A glutamate in one of the target's helices, held by the backbone of a nanobody's CDR2 loop, lay at the heart of this site. The target was a DNA-binding helix-turn-helix protein from Lachnospiraceae, possibly a single domain of it. Every structure here was modelled, and each verdict on binding is a prediction from the modelled interface, not a measurement.

Target: MRKGQNMYFNQAEFGQRVKALRKENGYTLQQMADELNISYEHYKKIENGSHGCSIGLLLDISSFFDASTDYLLTGRSFETLHLQKQISSAQDILEGIMKSLK

Starting nanobody: QVQLVESGGGLVQSGDSLRLSCTASGRTFRLYVIGWYRQAPGKRRELVADISFKGRANYADSVKGRFTISRDNTKDTVYLQMNSLKPEDTAVYYCNAERRPNGEQYWGKGTQVTVSS

Folding the sequences together gives this model.
Amino acid sequence: MRKGQNMYFNQAEFGQRVKALRKENGYTLQQMADELNISYEHYKKIENGSHGCSIGLLLDISSFFDASTDYLLTGRSFETLHLQKQISSAQDILEGIMKSLK
Amino acid sequence: QVQLVESGGGLVQSGDSLRLSCTASGRTFRLYVIGWYRQAPGKRRELVADISFKGRANYADSVKGRFTISRDNTKDTVYLQMNSLKPEDTAVYYCNAERRPNGEQYWGKGTQVTVSS
Repeated sequence: MRKGQNMYFNQAEFGQRVKALRKENGYTLQQMADELNISYEHYKKIENGSHGCSIGLLLDISSFFDASTDYLLTGRSFETLHLQKQISSAQDILEGIMKSLK
Repeated sequence: QVQLVESGGGLVQSGDSLRLSCTASGRTFRLYVIGWYRQAPGKRRELVADISFKGRANYADSVKGRFTISRDNTKDTVYLQMNSLKPEDTAVYYCNAERRPNGEQYWGKGTQVTVSS
């Protein structure tokens, strides 16, 4: 789960994911600040990682972009984790089959 | 494509109230600034009010204090509550959705509002 200071939440990485979503949808920094009803400087600091994001603002960003909070916070989605577990299970099955061929 | 459906227009008397609704189709409704414009015969189409994702509203000076725009993102609908209507409010009212920054806009067909003295 957590490993030293390198936690599952990385403020700089969070900001980069928000920035990527903004650019993908063609918004400027000022437009984002206006849409989220926060100051330009506040939004800019969110994106560059120098300011934390409140839970309320996280939920607003999640809703605005239709992006999961899991993705925004960690870069991973619950769906991706589920698929990884399914792949691992399939690999175990295949390994067992290969072993029984001997 | 985004499609916009207006409703709520009609004929009313001076001093009456009326509520317009604009329902938009599409998953990205939240990415659009939704607004109401109006056009009276022989005049330019003018902005009446618009509303951002978080509900920040902007109003034309001529309607401030009388009109209220609101947004329900769960229903993909924007409302214009028009109170203390005046004959000069008579116009076709159009719903508009604008996706910034490219400025691409979608318009409804309009709904007639007529205010008799």

Numbering is sequential along each chain, not an antibody scheme. CDR2 lay across target E35, L36, N37, D60, S63 and F64. CDR1 reached target Y27, S63, F64 and D66, while CDR3 met target N25 and G26. Each candidate carried nanobody mutations made on the template, the best design so far.

## Candidate 1

F53L and R56N in CDR2 came with P101Y in CDR3. F53 had rested on target D60, S63 and F64, R56 had hydrogen-bonded to target N37, and P101 had lain against target G26. Predicted binding was reduced. No reliable pose emerged, and the blame could not be divided.

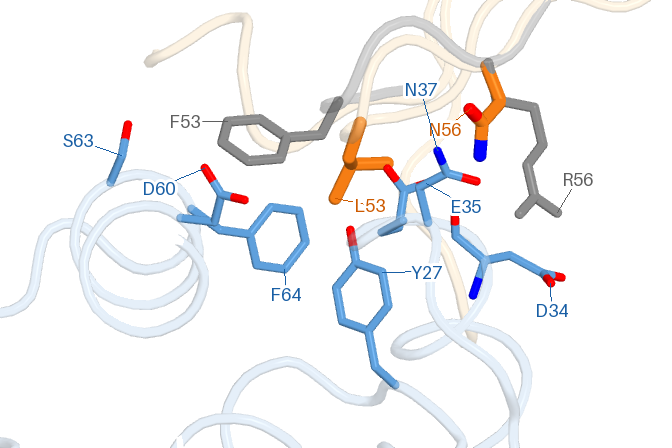
F53L and R56N overlaid on the earlier pose near target N37 and F64, with old side chains gray, new ones orange and target residues blue. These views use one predicted model apiece and draw its polar contacts as dashes; the text goes by what most predictions agree on, which may be fewer bonds.

## Candidate 2

S52N and K54G both altered CDR2. S52 had grazed target E35, while K54 had packed on target E35, L36 and D60, forming a salt bridge with D60. Predicted binding improved greatly, making this the template.

N52 packed on target E35 and hydrogen-bonded to the backbone of target D34. G54 kept the main-chain bond to E35, and F53 gained contact with target L36. A closer fit at 52 may have outweighed the lost salt bridge, though neither mutation was tested alone.

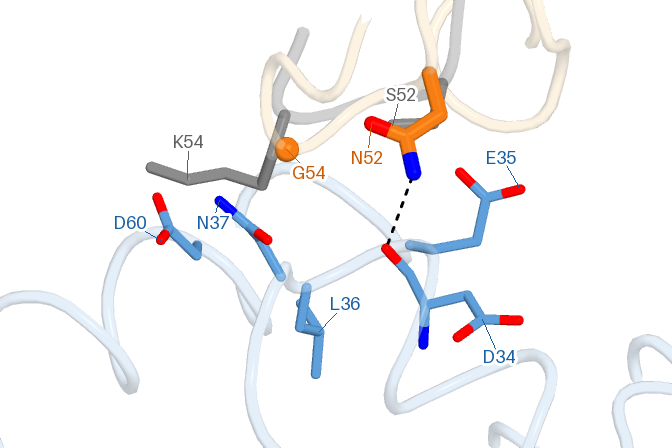
K54G and S52N beside target D34, E35 and D60.

## Candidate 3

G54Q added a side chain where glycine had only bonded backbone to backbone with target E35. This was expected to hurt badly, and the model found no convincing pose. Glutamine perhaps added bulk without a charge to pair with target D60.

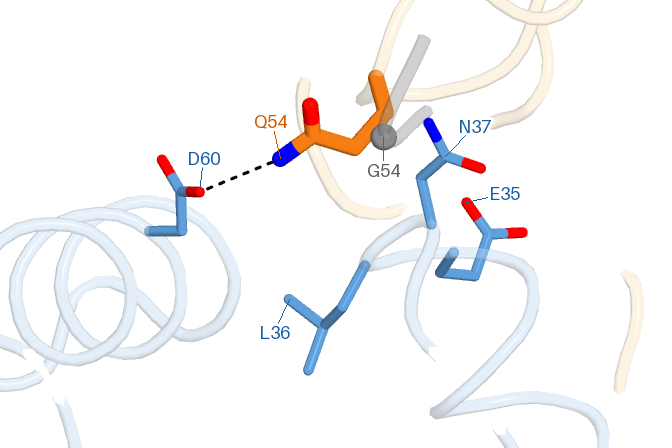
G54Q near target E35, L36 and D60.

## Candidate 4

R27N and L31F in CDR1 accompanied P101R. Nanobody R27 had formed a salt bridge with target D66, L31 had packed on target Y27 and F64, and P101 on target G26 and Y27. Predicted binding fell sharply. Without a dependable pose, the lost charge and added bulk both remained suspects.

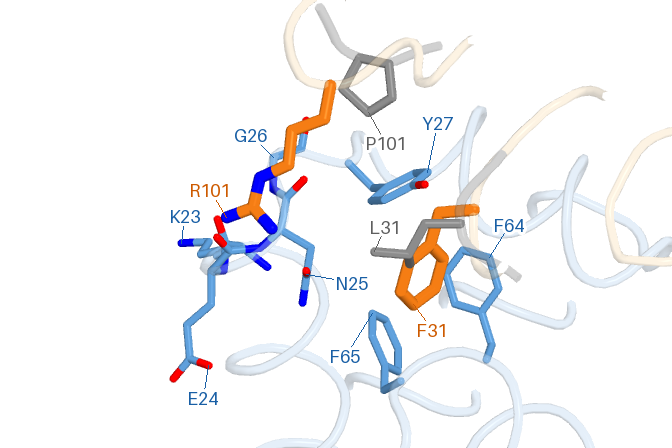
L31F and P101R overlaid on the earlier pose near target G26, Y27 and F64.

## Candidate 5

T28S changed a CDR1 residue with no stable contact, N52A removed the side chain touching target D34 and E35, and G54K replaced the glycine bonded to E35. Together they were expected to help, and became the template.

A52 still packed on target E35, and K54 recovered its packing and its salt bridge to target D60. R56 gained packing on target N37, while R30 and F53 lost theirs on target S63 and L36, respectively. The restored charge pair plausibly contributed. Only T28S and S52A now separated this design from the start, so one or both explained its predicted lead over that sequence.

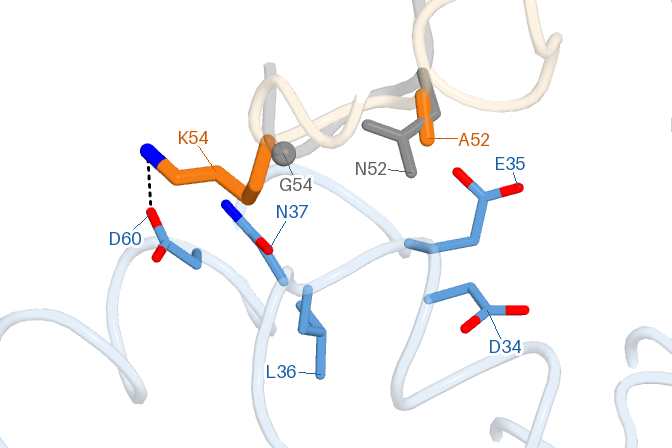
G54K and N52A beside target D34, E35 and D60.

## Candidate 6

F53T and K54R replaced the phenyl ring on target S63 and F64 and the lysine paired with target D60. Predicted binding was much reduced, with no trustworthy pose. Arginine kept the charge, but its broader tip may have fitted poorly, or threonine may have covered too little surface.

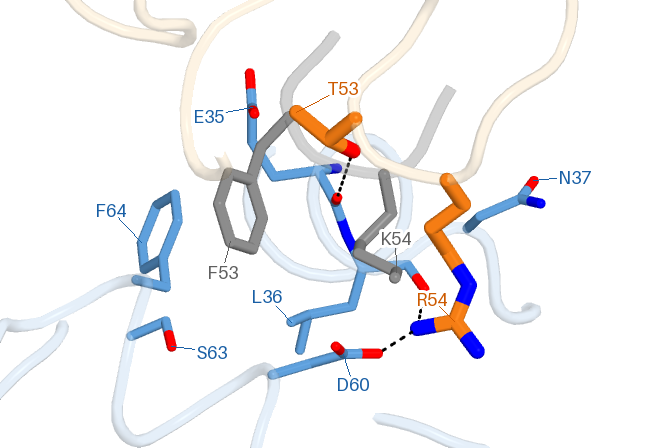
K54R and F53T near target D60, S63 and F64.

## Candidate 7

A52K and P101R put long, basic side chains where alanine had touched target E35 and proline target G26 and Y27. The pair was expected to hurt.

K52 packed on target D34 and E35 without a salt bridge, and R101 reached target N25 and the backbone of target E24. CDR1 gained contacts, but R56 lost packing on target D34 and N37, and R99 its bond to N25. The new contacts apparently did not repay those losses.

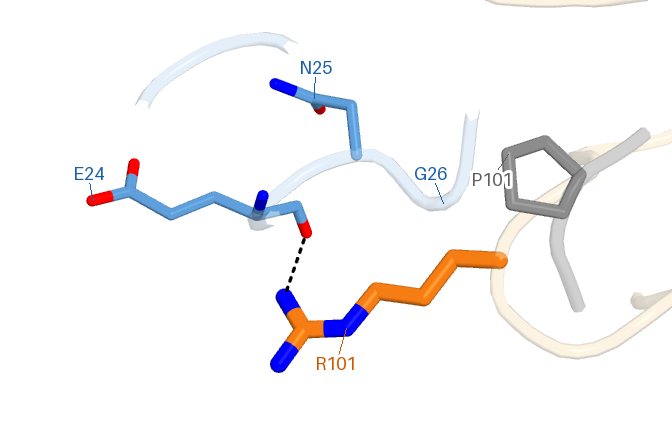
P101R near target E24, N25 and G26, with the old binder laid onto the new pose.

## Candidate 8

K54Y alone exchanged the lysine lying along target E35, L36 and D60 for an aromatic ring. Predicted binding dropped steeply, and no credible pose remained. A rigid, neutral ring probably could not follow lysine's path to the acid.

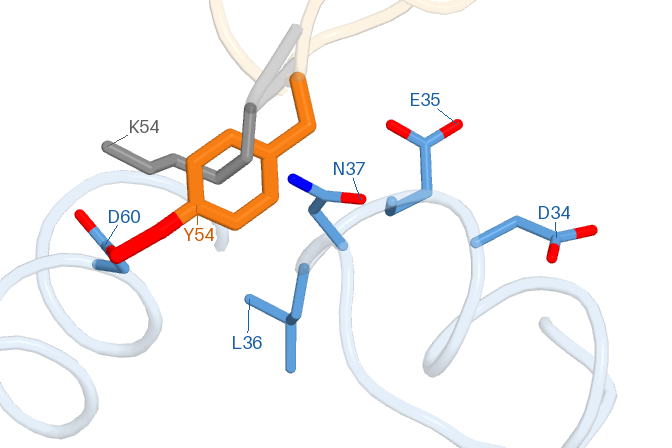
K54Y near target E35, L36 and D60.

## Candidate 9

R30K, A52K and R99A touched every CDR. R30 had packed on target F64, A52 on target E35, and R99 had bonded to the backbone of target N25. Predicted binding was reduced.

K30 only brushed target S63 and F64, K52 stayed on target E35, and A99 made no lasting contact. R100 picked up target Y27 as P101 lost it. Shedding both arginines' contacts may have mattered, though A52K was also a suspect.

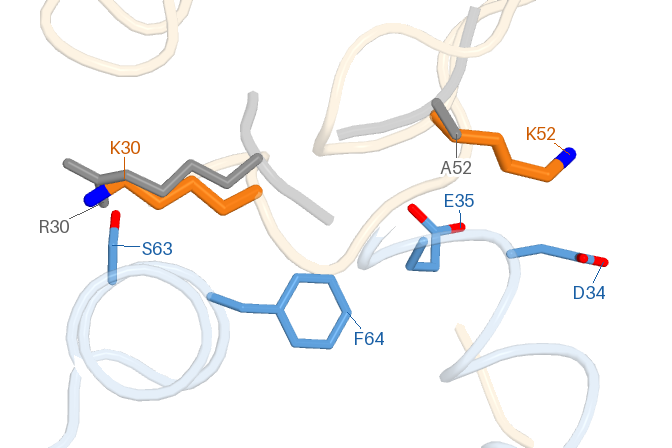
R30K and A52K near target E35, S63 and F64.

## Candidate 10

F53D replaced the ring on target D60, S63 and F64, and R100I a CDR3 arginine that skimmed target Q31 and E35. These were expected to hurt severely. No pose was convincing, but an aspartate between target E35 and D60 would probably be repelled.

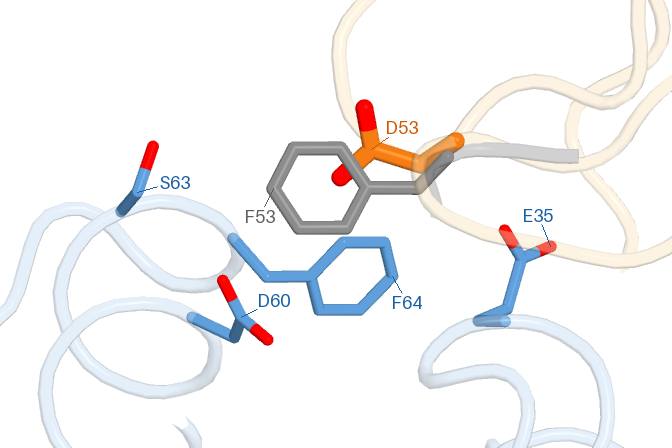
F53D overlaid on the earlier pose near target E35, D60 and F64.

## Candidate 11

K54Q and R99S removed the side chains bonded to target D60 and the backbone of target N25. Predicted binding was greatly reduced, and the pose was uncertain. Glutamine at 54 had already fared poorly alone, so serine's share was unclear.

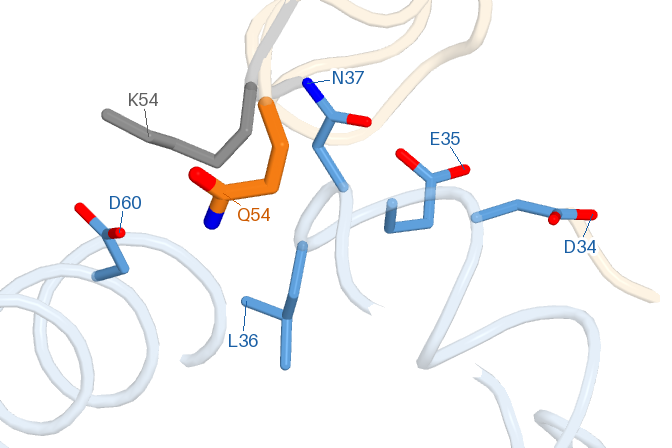
K54Q overlaid on the earlier pose near target E35, L36 and D60.

## Candidate 12

R56K shortened a CDR2 arginine that had formed a salt bridge with target D34 and hydrogen bonds to target N37 and the backbone of target I38. Predicted binding improved, and this became the template.

K56 kept only the packing and salt bridge with target D34, while the backbone of K54 gained a hydrogen bond to target N37. The slimmer side chain may have let N37 settle against the loop.

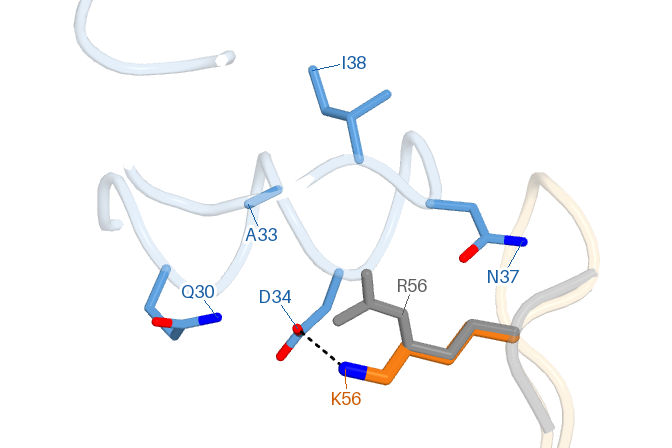
R56K beside target D34, N37 and I38.

## Candidate 13

F53Y, K54L and P101A altered the ring on target S63 and F64, the lysine paired with target D60, and the proline on target G26 and Y27. The combination was expected to hurt greatly. With no reliable pose, the effect of tyrosine's extra hydroxyl could not be separated from the rest.

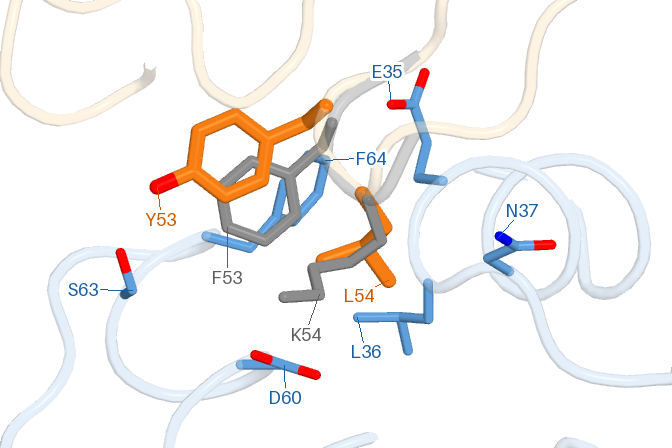
K54L and F53Y overlaid on the earlier pose near target E35, D60 and F64.

## Candidate 14

G55A changed a CDR2 glycine that grazed target N37, and R99H the arginine bonded to the backbone of target N25. Predicted binding was far weaker.

H99 kept that bond and added packing on target Y27, while A55 had no consistent contact. The contacts did not explain the loss, although the CDR2 turn may need glycine's backbone freedom.

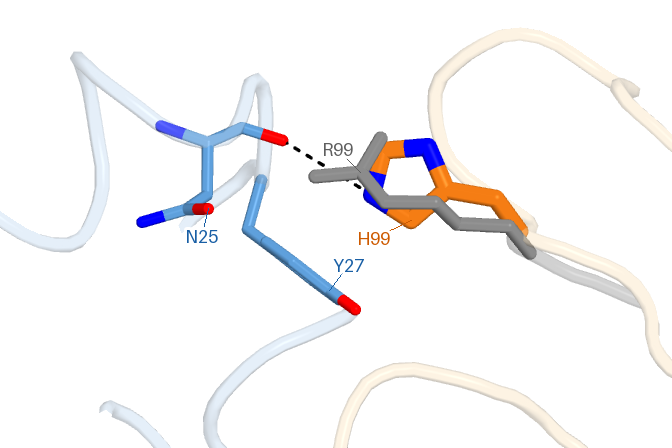
R99H beside target N25 and Y27.

## Candidate 15

R30K was combined with K54Y. R30 had touched target F64 and the backbone of target S63, and K54 had spanned target E35, L36, N37 and D60. Predicted binding was heavily reduced, leaving no firm pose. Given its earlier result, the tyrosine could have sufficed.

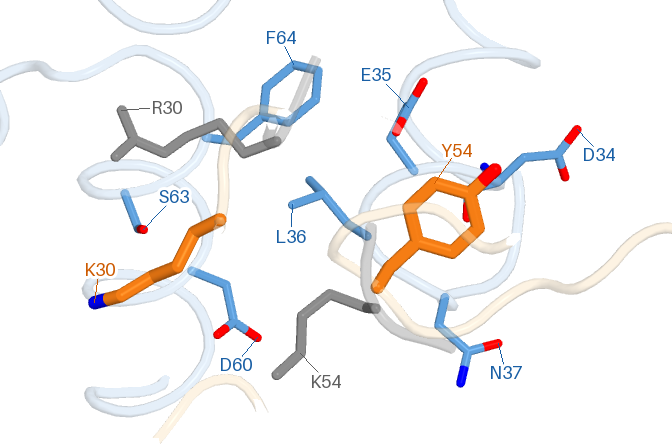
K54Y and R30K near target E35, D60 and F64.

## Candidate 16

K54L alone put a branched hydrocarbon in place of the lysine bonded to target E35, N37 and D60. It was expected to hurt a great deal.

L54 packed on target L36, D60 and F64, but the salt bridge and backbone hydrogen bonds vanished. A52 and F53 also lost packing on target E35, and F53 on D60. Leucine seemingly drew the loop out of register.

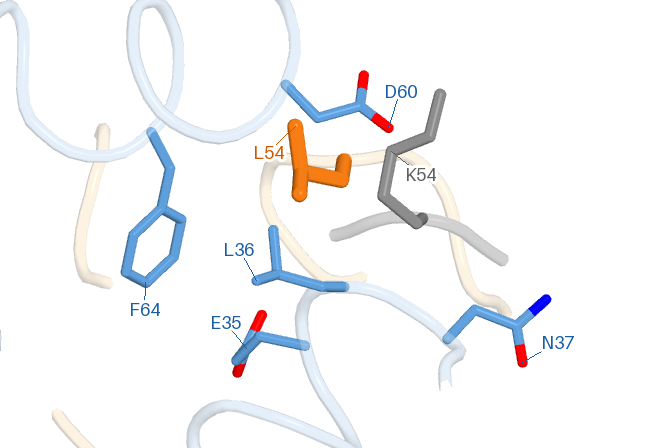
K54L beside target L36, D60 and F64.

## Candidate 17

P101A alone removed the proline ring from target G26 and Y27. Predicted binding suffered badly, and no secure pose was found. Proline probably both supplied packing and held CDR3 in shape.

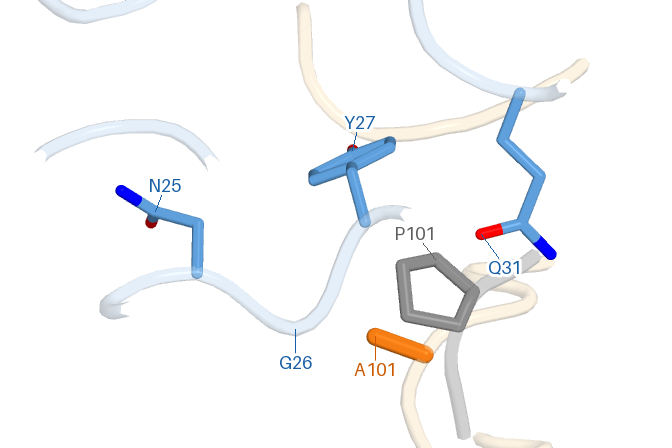
P101A overlaid on the earlier pose near target G26 and Y27.

## Candidate 18

K54A, R100H and P101V replaced the lysine on target D60, the arginine skimming target Q31 and E35, and the proline on target G26 and Y27. Predicted binding was sharply reduced, with no believable pose. Changes at 54 and 101 had each been costly alone, so either could have been responsible.

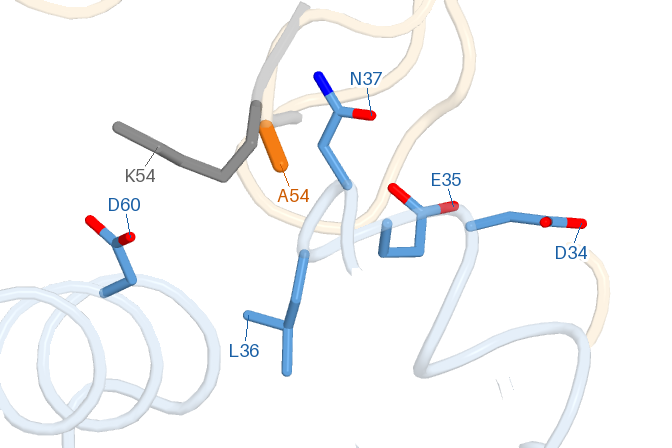
K54A overlaid on the earlier pose near target E35, L36 and D60.

## What the target wants

Candidate 12 was the best overall, carrying T28S, S52A and R56K. Its predicted binding was greatly improved over the start, with moderate confidence in the interface.

Final nanobody: QVQLVESGGGLVQSGDSLRLSCTASGRSFRLYVIGWYRQAPGKRRELVADIAFKGKANYADSVKGRFTISRDNTKDTVYLQMNSLKPEDTAVYYCNAERRPNGEQYWGKGTQVTVSS

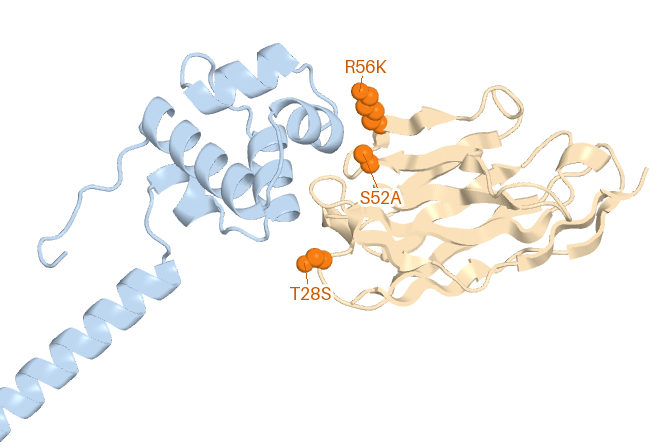
The final complex, with the target pale blue, the binder pale orange and side chains that differ from the start as orange spheres.

The predictions favored a CDR2 whose backbone bonds to target E35 and N37, with F53 covering target S63 and F64, and lysines at 54 and 56 pairing with target D60 and D34. Position 52 did well with alanine or asparagine against target E35. On the flanks, they favored P101 on target G26 and Y27, R99 at target N25, and R30 and L31 around target F64.

They argued against glutamine, leucine or tyrosine at 54, where glycine was the only successful alternative to lysine, and then alongside N52. Alanine at 101 was also disfavored. Replacing F53 or G55, or placing lysine at 52, accompanied only predicted losses, though always together with other mutations.